# Nanobody mutations at the surface of a CRM domain protein

The target is a CRM domain-containing protein from Bacilli.

Target sequence: MNLTGKQKRFLRSKAHHLNPIFQIGKNGLNKEVIVQINEALEKRELIKVGLLQNTDEVAQDVADALEKEIGCNAVQVIGRVIVLFKKSNQEKYQRISTEIPRAK

Starting nanobody, numbered sequentially along the chain: QVQLQESGGGLEQPGGSLRLSCATSGVSVSKLGNGWYRQAPGKQRELVATFQFGGSTEYADFVEGRFTISRDNAKNTVYLQMNGLRPEDTAVYYCHALLLGSDDPDLPFYWGQGTQVTVSS

The predicted pose of the binder on its target:
Amino acid sequence: MNLTGKQKRFLRSKAHHLNPIFQIGKNGLNKEVIVQINEALEKRELIKVGLLQNTDEVAQDVADALEKEIGCNAVQVIGRVIVLFKKSNQEKYQRISTEIPRAK
Amino acid sequence: QVQLQESGGGLEQPGGSLRLSCATSGVSVSKLGNGWYRQAPGKQRELVATFQFGGSTEYADFVEGRFTISRDNAKNTVYLQMNGLRPEDTAVYYCHALLLGSDDPDLPFYWGQGTQVTVSS
């Protein structure tokens, strides 16, 4: 989904108080973790993922891989924290996506 | 409602072992992301281990292979097996759970009351 700068700023504001729900450590980003992150995005639309100190992963590279593999948006990458957005396919979970400022 | 209750803490010698338990009620542990955190006096609460949704596990660097998180779905309980205990492991250990199916947009976290682990010097 192509997000405007205004839409990204909205999502970052909504994410500010969220806690990370996944931690990426020495096992890195693998197929099982990617599937789990995608399932969490389907229900939450907006989540945080953290990288533990014991990982060699670079946060921007992880964010890029998640965008490619899941089709989500990494709306913020700061330090060892990544904020991800993906519109849910199920209307009952579409809470964040219904609040996003309309593009153009 | 979801409730978490830790047990299994206590006093140990360096090199000893403890097994912490986190009994869960109100939801199946199979629907949770789980973790163990610890807080020593004067320090911030820090992640020890996580049993992520779908069964993968991650550990903080200081664990150094000494601790193992596991889950028994039949007993609705999450465990932390602690081996090779050191005095710096002394802390209150908290069980933590995240319910991914909640409709609450702020993603509810659930915490237990904590169990004290003390390793003598």
């Amino acid at each position: 989904m192509n997000l405007t700068g205004k839409q990204k700023r909205f999502l970052r504001s909504k994410a500010h108080h969220l806690n990370p729900i996944f931690q990426i450590g020495k096992n890195g980003l693998n197929k099982e973790v990617i599937v789990q992150i995608n399932e969490a995005l389907e229900k939450r639309e907006l989540i945080k993922v953290g990288l533990l100190q014991n990982t060699d992963e670079v946060a921007q590279d992880v964010a890029d891989a998640l965008e490619k593999e899941i089709g989500c948006n990494a709306v913020q990458v700061i330090g060892r924290v990544i904020v991800l957005f993906k519109k849910s396919n199920q209307e009952k979970y579409q809470r964040i996506s219904t609040e996003i400022p309309r593009a153009k | 409602q979801v409730q978490l209750q830790e047990s299994g803490g206590g006093l140990e010698q360096p090199g000893g072992s403890l097994r912490l338990s986190c009994a869960t009620s109100g939801v199946s542990v199979s629907k949770l992301g789980n973790g163990w955190y610890r807080q020593a006096p004067g320090k911030q609460r820090e992640l020890v281990a996580t049993f992520q949704f779908g069964g993968s596990t991650e550990y903080a660097d200081f664990v150094e292979g000494r601790f193992t998180i596991s889950r028994d779905n039949a007993k609705n309980t999450v465990y932390l097996q602690m081996n090779g205990l050191r005095p710096e492991d002394t802390a209150v250990y908290y069980c933590h759970a995240l319910l991914l199916g909640s409709d609450d947009p702020d993603l509810p976290f659930y915490w237990g009351q904590g169990t004290q682990v003390t390793v003598s010097s």

All structures and outcomes here are computed predictions, not experimental measurements.

## CDR3 and CDR2 against the target's helices

What does P108D, in the binder's CDR3, do to the starting design?

Prediction: Computed binding stays about the same. Pro108 only grazes target Arg44, whereas Asp108 rests against it and forms a salt bridge. However, binder Ser102 and Asp104 lose their backbone hydrogen bonds to that arginine, and Leu107 loses its packing there. The gain and losses may cancel, and the starting design remains the running best.

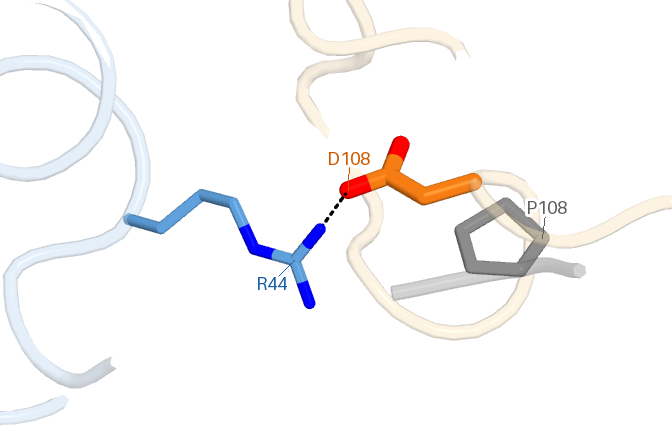
P108D beside target Arg44, with the old side chain in gray, the new one in orange and the target in blue. In every panel, a dashed line is a polar contact in that particular model; the discussion ignores those that don't recur across predictions.

Does it matter if F53Y adds a hydroxyl to an aromatic ring in CDR2?

Prediction: The mutant is expected to leave affinity essentially unchanged. Phe53 lies against target Phe22 and Gln36. Tyr53 keeps the Gln36 contact and adds a backbone hydrogen bond to it, but gives up Phe22, while binder Ser102 loses its bond to target Arg44. This looks like an even trade, and it is not kept.

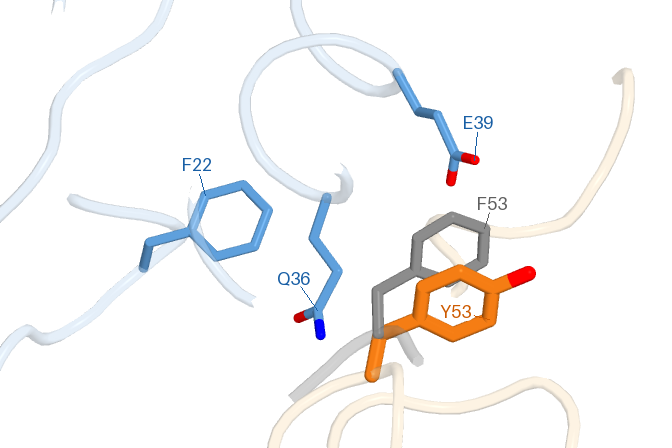
F53Y with target Phe22, Gln36 and Glu39.

## Around the target's Phe22 strand and its flanking loops

What happens when E58L puts a hydrophobic residue in place of a CDR2 acid?

Prediction: The mutant is predicted to bind far worse and is dropped. Glu58 hydrogen-bonds to the backbone of target Gly25 and Lys26 and nestles against Gly25 and Asn27. With Leu58, the binder cannot be placed reliably. A carboxylate is well suited to accepting bonds from a loop's backbone amides, so losing it is a likely cause.

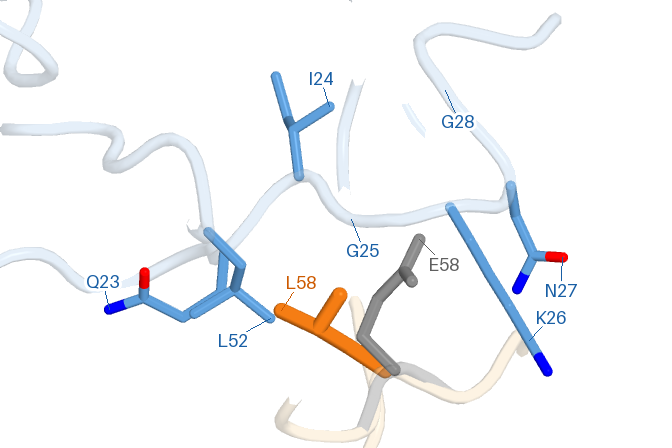
E58L laid onto the earlier design's pose, near target Gly25, Lys26 and Asn27.

How does the binder respond when F53P replaces the CDR2 aromatic ring with proline?

Prediction: It is predicted to bind better, and F53P enters the running best. Pro53 only brushes target Phe22 and Gln36, where Phe53 made fuller contact, so the contacts do not explain the gain. The aromatic ring seems dispensable, and proline may hold the loop in a useful shape.

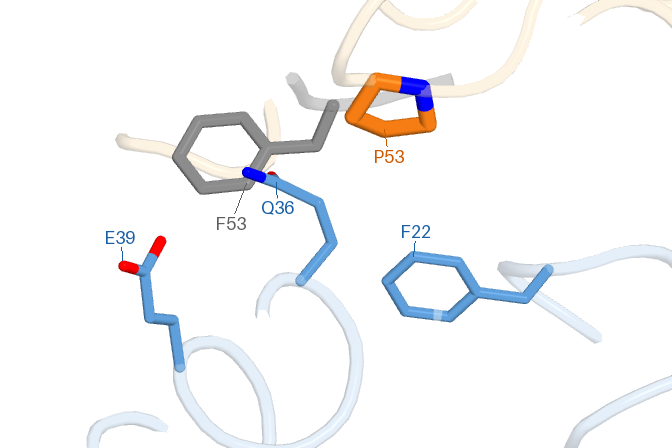
F53P with target Phe22, Gln36 and Glu39.

What follows from making a CDR3 leucine polar with L98N?

Prediction: Computed binding goes down sharply, so Leu98 stays. The leucine sits against target Ile21, and the Asn98 mutant has no dependable docked structure. A polar amide is probably a poor partner for this hydrophobic spot.

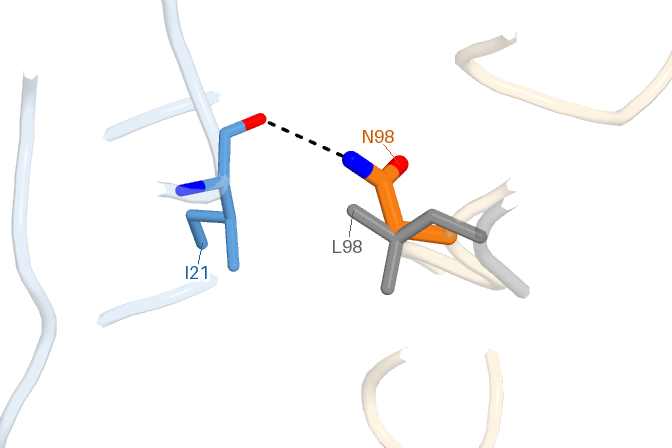
L98N beside target Ile21.

How does E58L fare now that the binder carries Pro53?

Prediction: It is again strongly disfavored by the calculation and is discarded. In the running best, Glu58 bonds to the backbone of target Gly25 and touches Gly25, Asn27 and Leu52. Leucine's side chain cannot make that bond, which may be why the binder's placement again becomes uncertain.

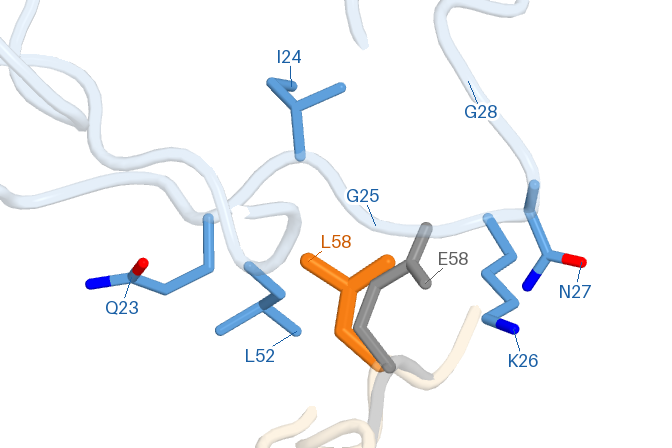
E58L overlaid on the earlier design's pose, with target Gly25, Asn27 and Leu52.

## CDR3 near target Lys43 and Arg44, and the CDR2 face

What is the effect of placing an acid in CDR3 with L99D?

Prediction: The mutation is expected to enhance affinity and is carried forward. Leu99 has only a glancing contact with target Arg44, and Asp99 has no lasting target contact. Elsewhere, backbone hydrogen bonds appear from binder Tyr59 to target Asn54, Asp103 to target Arg95, and Pro105 to target Arg44, while Asp103 loses a salt bridge with target Lys43. The benefit seems indirect, perhaps through loop shape or negative charge near a basic surface.

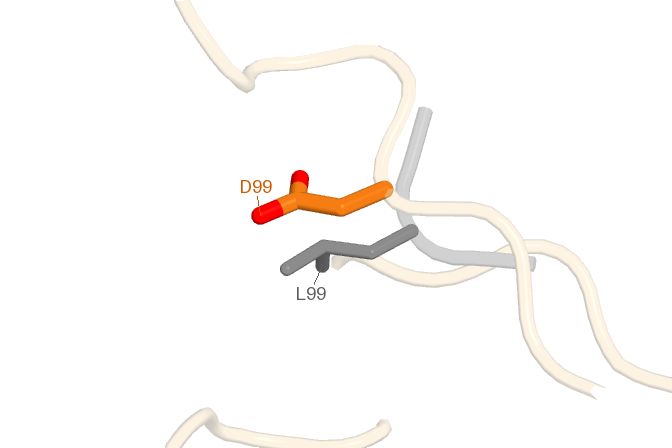
L99D, with no target residue close enough to be drawn.

What if G54L and E58Q are made together in CDR2?

Prediction: The double mutant is predicted to bind much more weakly, and neither mutation is kept. Gly54 lightly touches target Gln36, and Glu58 bonds to the backbone of target Gly25, Lys26 and Asn27. The mutant yields no trustworthy arrangement of the complex. Added bulk at 54 or lost charge at 58 could be responsible, and this pair cannot separate them.

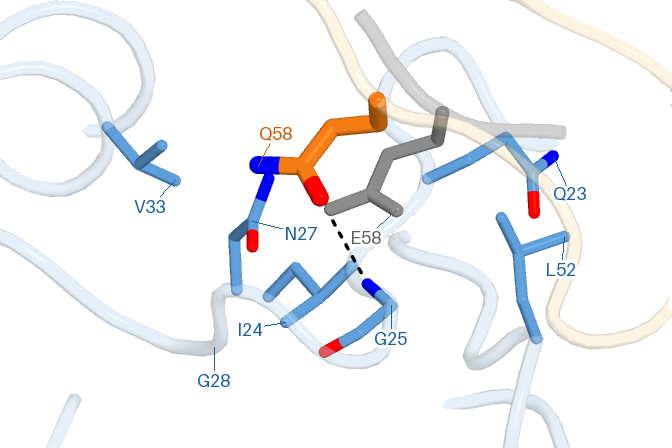
E58Q with target Ile24, Gly25 and Asn27.

How does G101D, which gives a CDR3 glycine an acidic side chain, affect the design?

Prediction: Computed binding goes up, making this the running best. Gly101 has no consistent partner, but Asp101 forms a salt bridge with target Lys43, a plausible source of the gain. The binder's Gly54 backbone and Ser56 also gain hydrogen bonds to target Gln36, while Pro105 loses its bond to target Arg44.

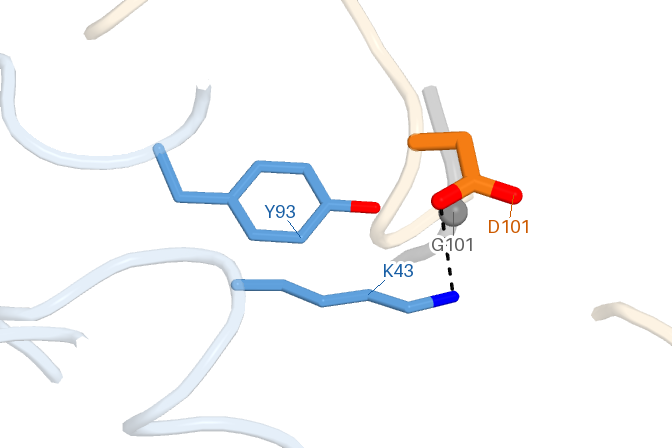
G101D with target Lys43 and Tyr93, the old binder laid onto the new pose.

What comes of pairing Q52N in CDR2 with D103P in CDR3?

Prediction: The pair is favored by the calculation, and both mutations join the running best. Like Gln52, the shorter Asn52 lies against target Phe22 and bonds to the backbone of Gln23. Pro103 retains the backbone bond that Asp103 makes to target Arg95, and binder Glu58 gains contact with target Ile24. A closer CDR2 fit or a stiffer CDR3 might help, but neither mutation can be credited alone.

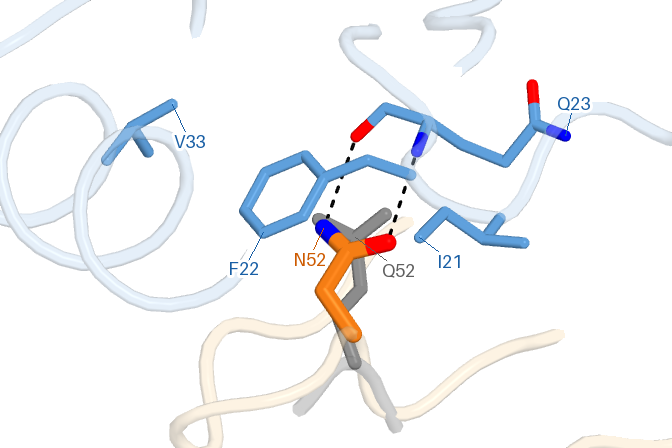
Q52N with target Ile21, Phe22, Gln23 and Val33.

Does shifting a side-chain branch in CDR3 with L98I make a difference?

Prediction: The mutant is predicted to bind about equally well, and the running best keeps Leu98. Both residues press against target Ile21. Taken with L98N, this suggests that hydrophobic character matters more here than exact shape.

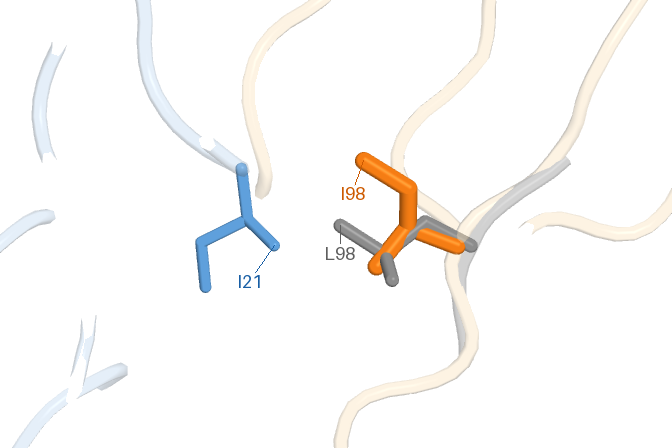
L98I beside target Ile21.

How do Y59Q in CDR2 and L100E in CDR3 perform together?

Prediction: They are expected to reduce affinity greatly and are set aside. Gln59 preserves the backbone bond to target Asn54. Glu100 keeps the backbone bond to target Arg44 and adds a salt bridge with Lys43, but loses leucine's packing against Ala40 and Arg44. Binder Glu58 also loses contact with target Asn27. Lost hydrophobic packing may outweigh the new charge pair, although Y59Q could contribute too.

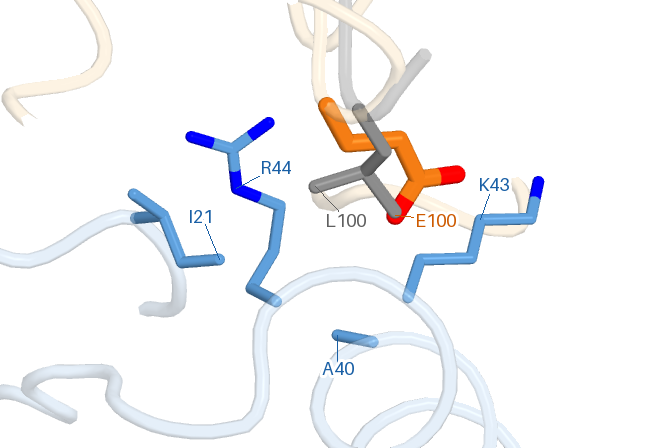
L100E with target Ile21, Ala40, Lys43 and Arg44.

## CDR2 between the target's Gly25 loop and Gln36

What does a large aromatic side chain do when introduced by E58W?

Prediction: Computed binding goes down steeply, and Glu58 is retained. The glutamate fits against target Ile24, Gly25 and Asn27 while bonding to the backbone of Gly25 and Lys26. With tryptophan, no convincing binding mode emerges. The indole presumably cannot replace those bonds and may crowd the loop.

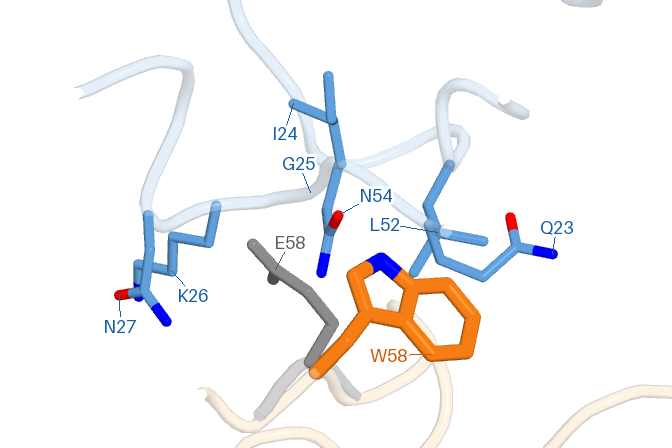
E58W laid onto the earlier design's pose, near target Ile24, Gly25, Lys26 and Asn27.

And what does tryptophan do two positions away, as S56W?

Prediction: This mutant is predicted to bind far more weakly and is not adopted. Ser56 hydrogen-bonds to target Gln36, whereas Trp56 spreads across Phe22, Val33 and Gln36 without that bond. Binder Gly54 loses its own bond to Gln36, Glu58 loses contact with target Ile24, and Leu100 no longer leans on target Arg44. The bulky ring seems to gain local contact at the expense of the wider fit.

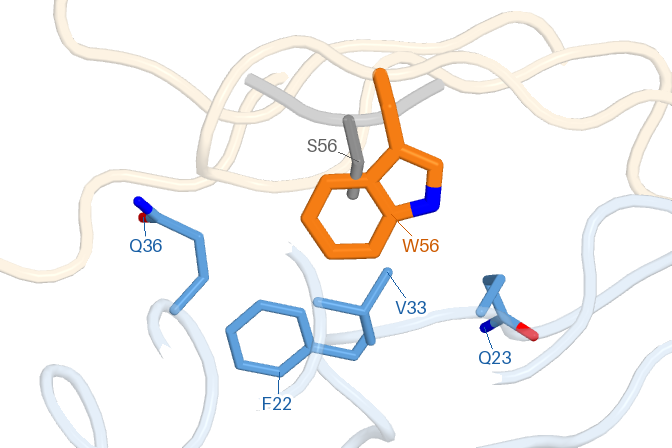
S56W with target Phe22, Gln23, Val33 and Gln36.

What changes when E58N offers the target loop a shorter, neutral polar group?

Prediction: The calculation strongly disfavors it, so the running best stands. Asn58 bonds to the backbone of target Gln23 and Gly25 instead of Gly25 and Lys26, and its packing shifts to target Gln23 and Leu52. Binder Thr50 loses contact with target Gln23, and Thr57 loses its backbone bond to target Asn27. Across the substitutions at 58, glutamate's combination of reach and charge appears to be what suits this loop.

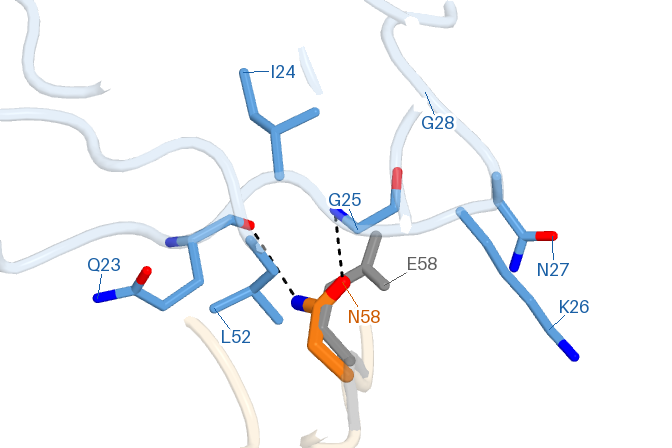
E58N with target Gln23, Gly25, Lys26, Asn27 and Leu52.

How does N52Y, exchanging a small amide for an aromatic ring, turn out?

Prediction: The mutant is predicted to bind much worse, and Asn52 stays. Tyr52 still contacts target Phe22 and bonds to the backbone of Gln23, but its neighbors lose their partners: binder Thr50 parts from target Gln23, Pro53 from target Phe22, and Ser56 from target Gln36. The larger side chain probably unseats the surrounding loop.

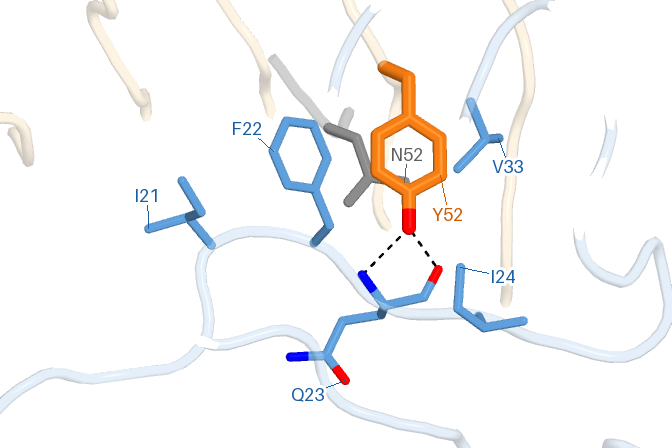
N52Y with target Phe22, Gln23 and Val33.

What results from adding a polar side chain with G54N?

Prediction: The mutation is expected to reduce affinity substantially and is left out. The binder's Asn54 touches target Phe22 and Gln36 but lacks glycine's backbone bond to Gln36. Binder Glu58 gains a hydrogen bond to target Asn27 yet loses contact with Ile24. Binder Ser56 also loses its bond to target Gln36, and Leu100 its packing against target Arg44. Glycine may allow a turn or close approach that a side chain hinders.

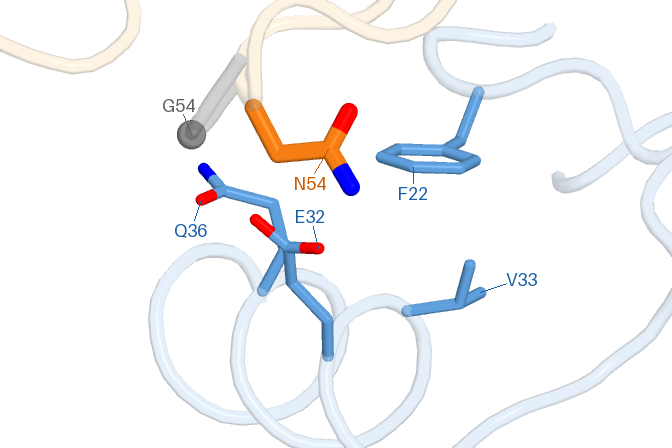
G54N with target Phe22, Glu32, Val33 and Gln36.

## The whole interface

The overall best design carries Q52N, F53P, L99D, G101D and D103P, and is predicted to bind far more tightly than the starting nanobody, with a confidently modelled interface.

Final sequence: QVQLQESGGGLEQPGGSLRLSCATSGVSVSKLGNGWYRQAPGKQRELVATFNPGGSTEYADFVEGRFTISRDNAKNTVYLQMNGLRPEDTAVYYCHALDLDSPDPDLPFYWGQGTQVTVSS

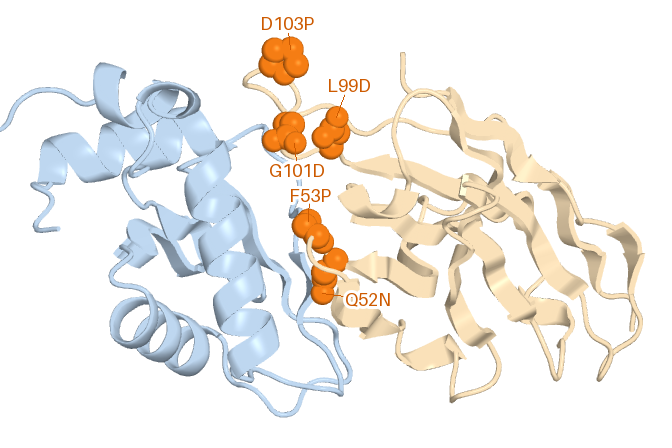
The final complex, with the target in pale blue, the binder in pale orange and the side chains that differ from the start as orange spheres.

What does this target want from a binder?

In CDR2, the predictions favor glutamate at 58, reaching the backbone of target Gly25 and Lys26. Nearby they favor compact residues: an amide at 52 against target Phe22 and Gln23, proline at 53, and Gly54 and Ser56 bonding to target Gln36.

In CDR3, they favor leucine or isoleucine at 98 against target Ile21, and aspartate at 101 to pair with target Lys43. Aspartate at 99 is also favored, despite having no steady partner. The best design keeps Leu100 against target Ala40 and Arg44, binds Arg44 through the backbone of positions 100, 102 and 104, and reaches target Arg95 through the backbone of Pro103.

The predictions argue against replacing Glu58, making position 98 polar, adding a side chain at 54, or putting large aromatics at 52 or 56. They also give little reason to add a salt bridge or a patch of packing when it costs established contacts elsewhere.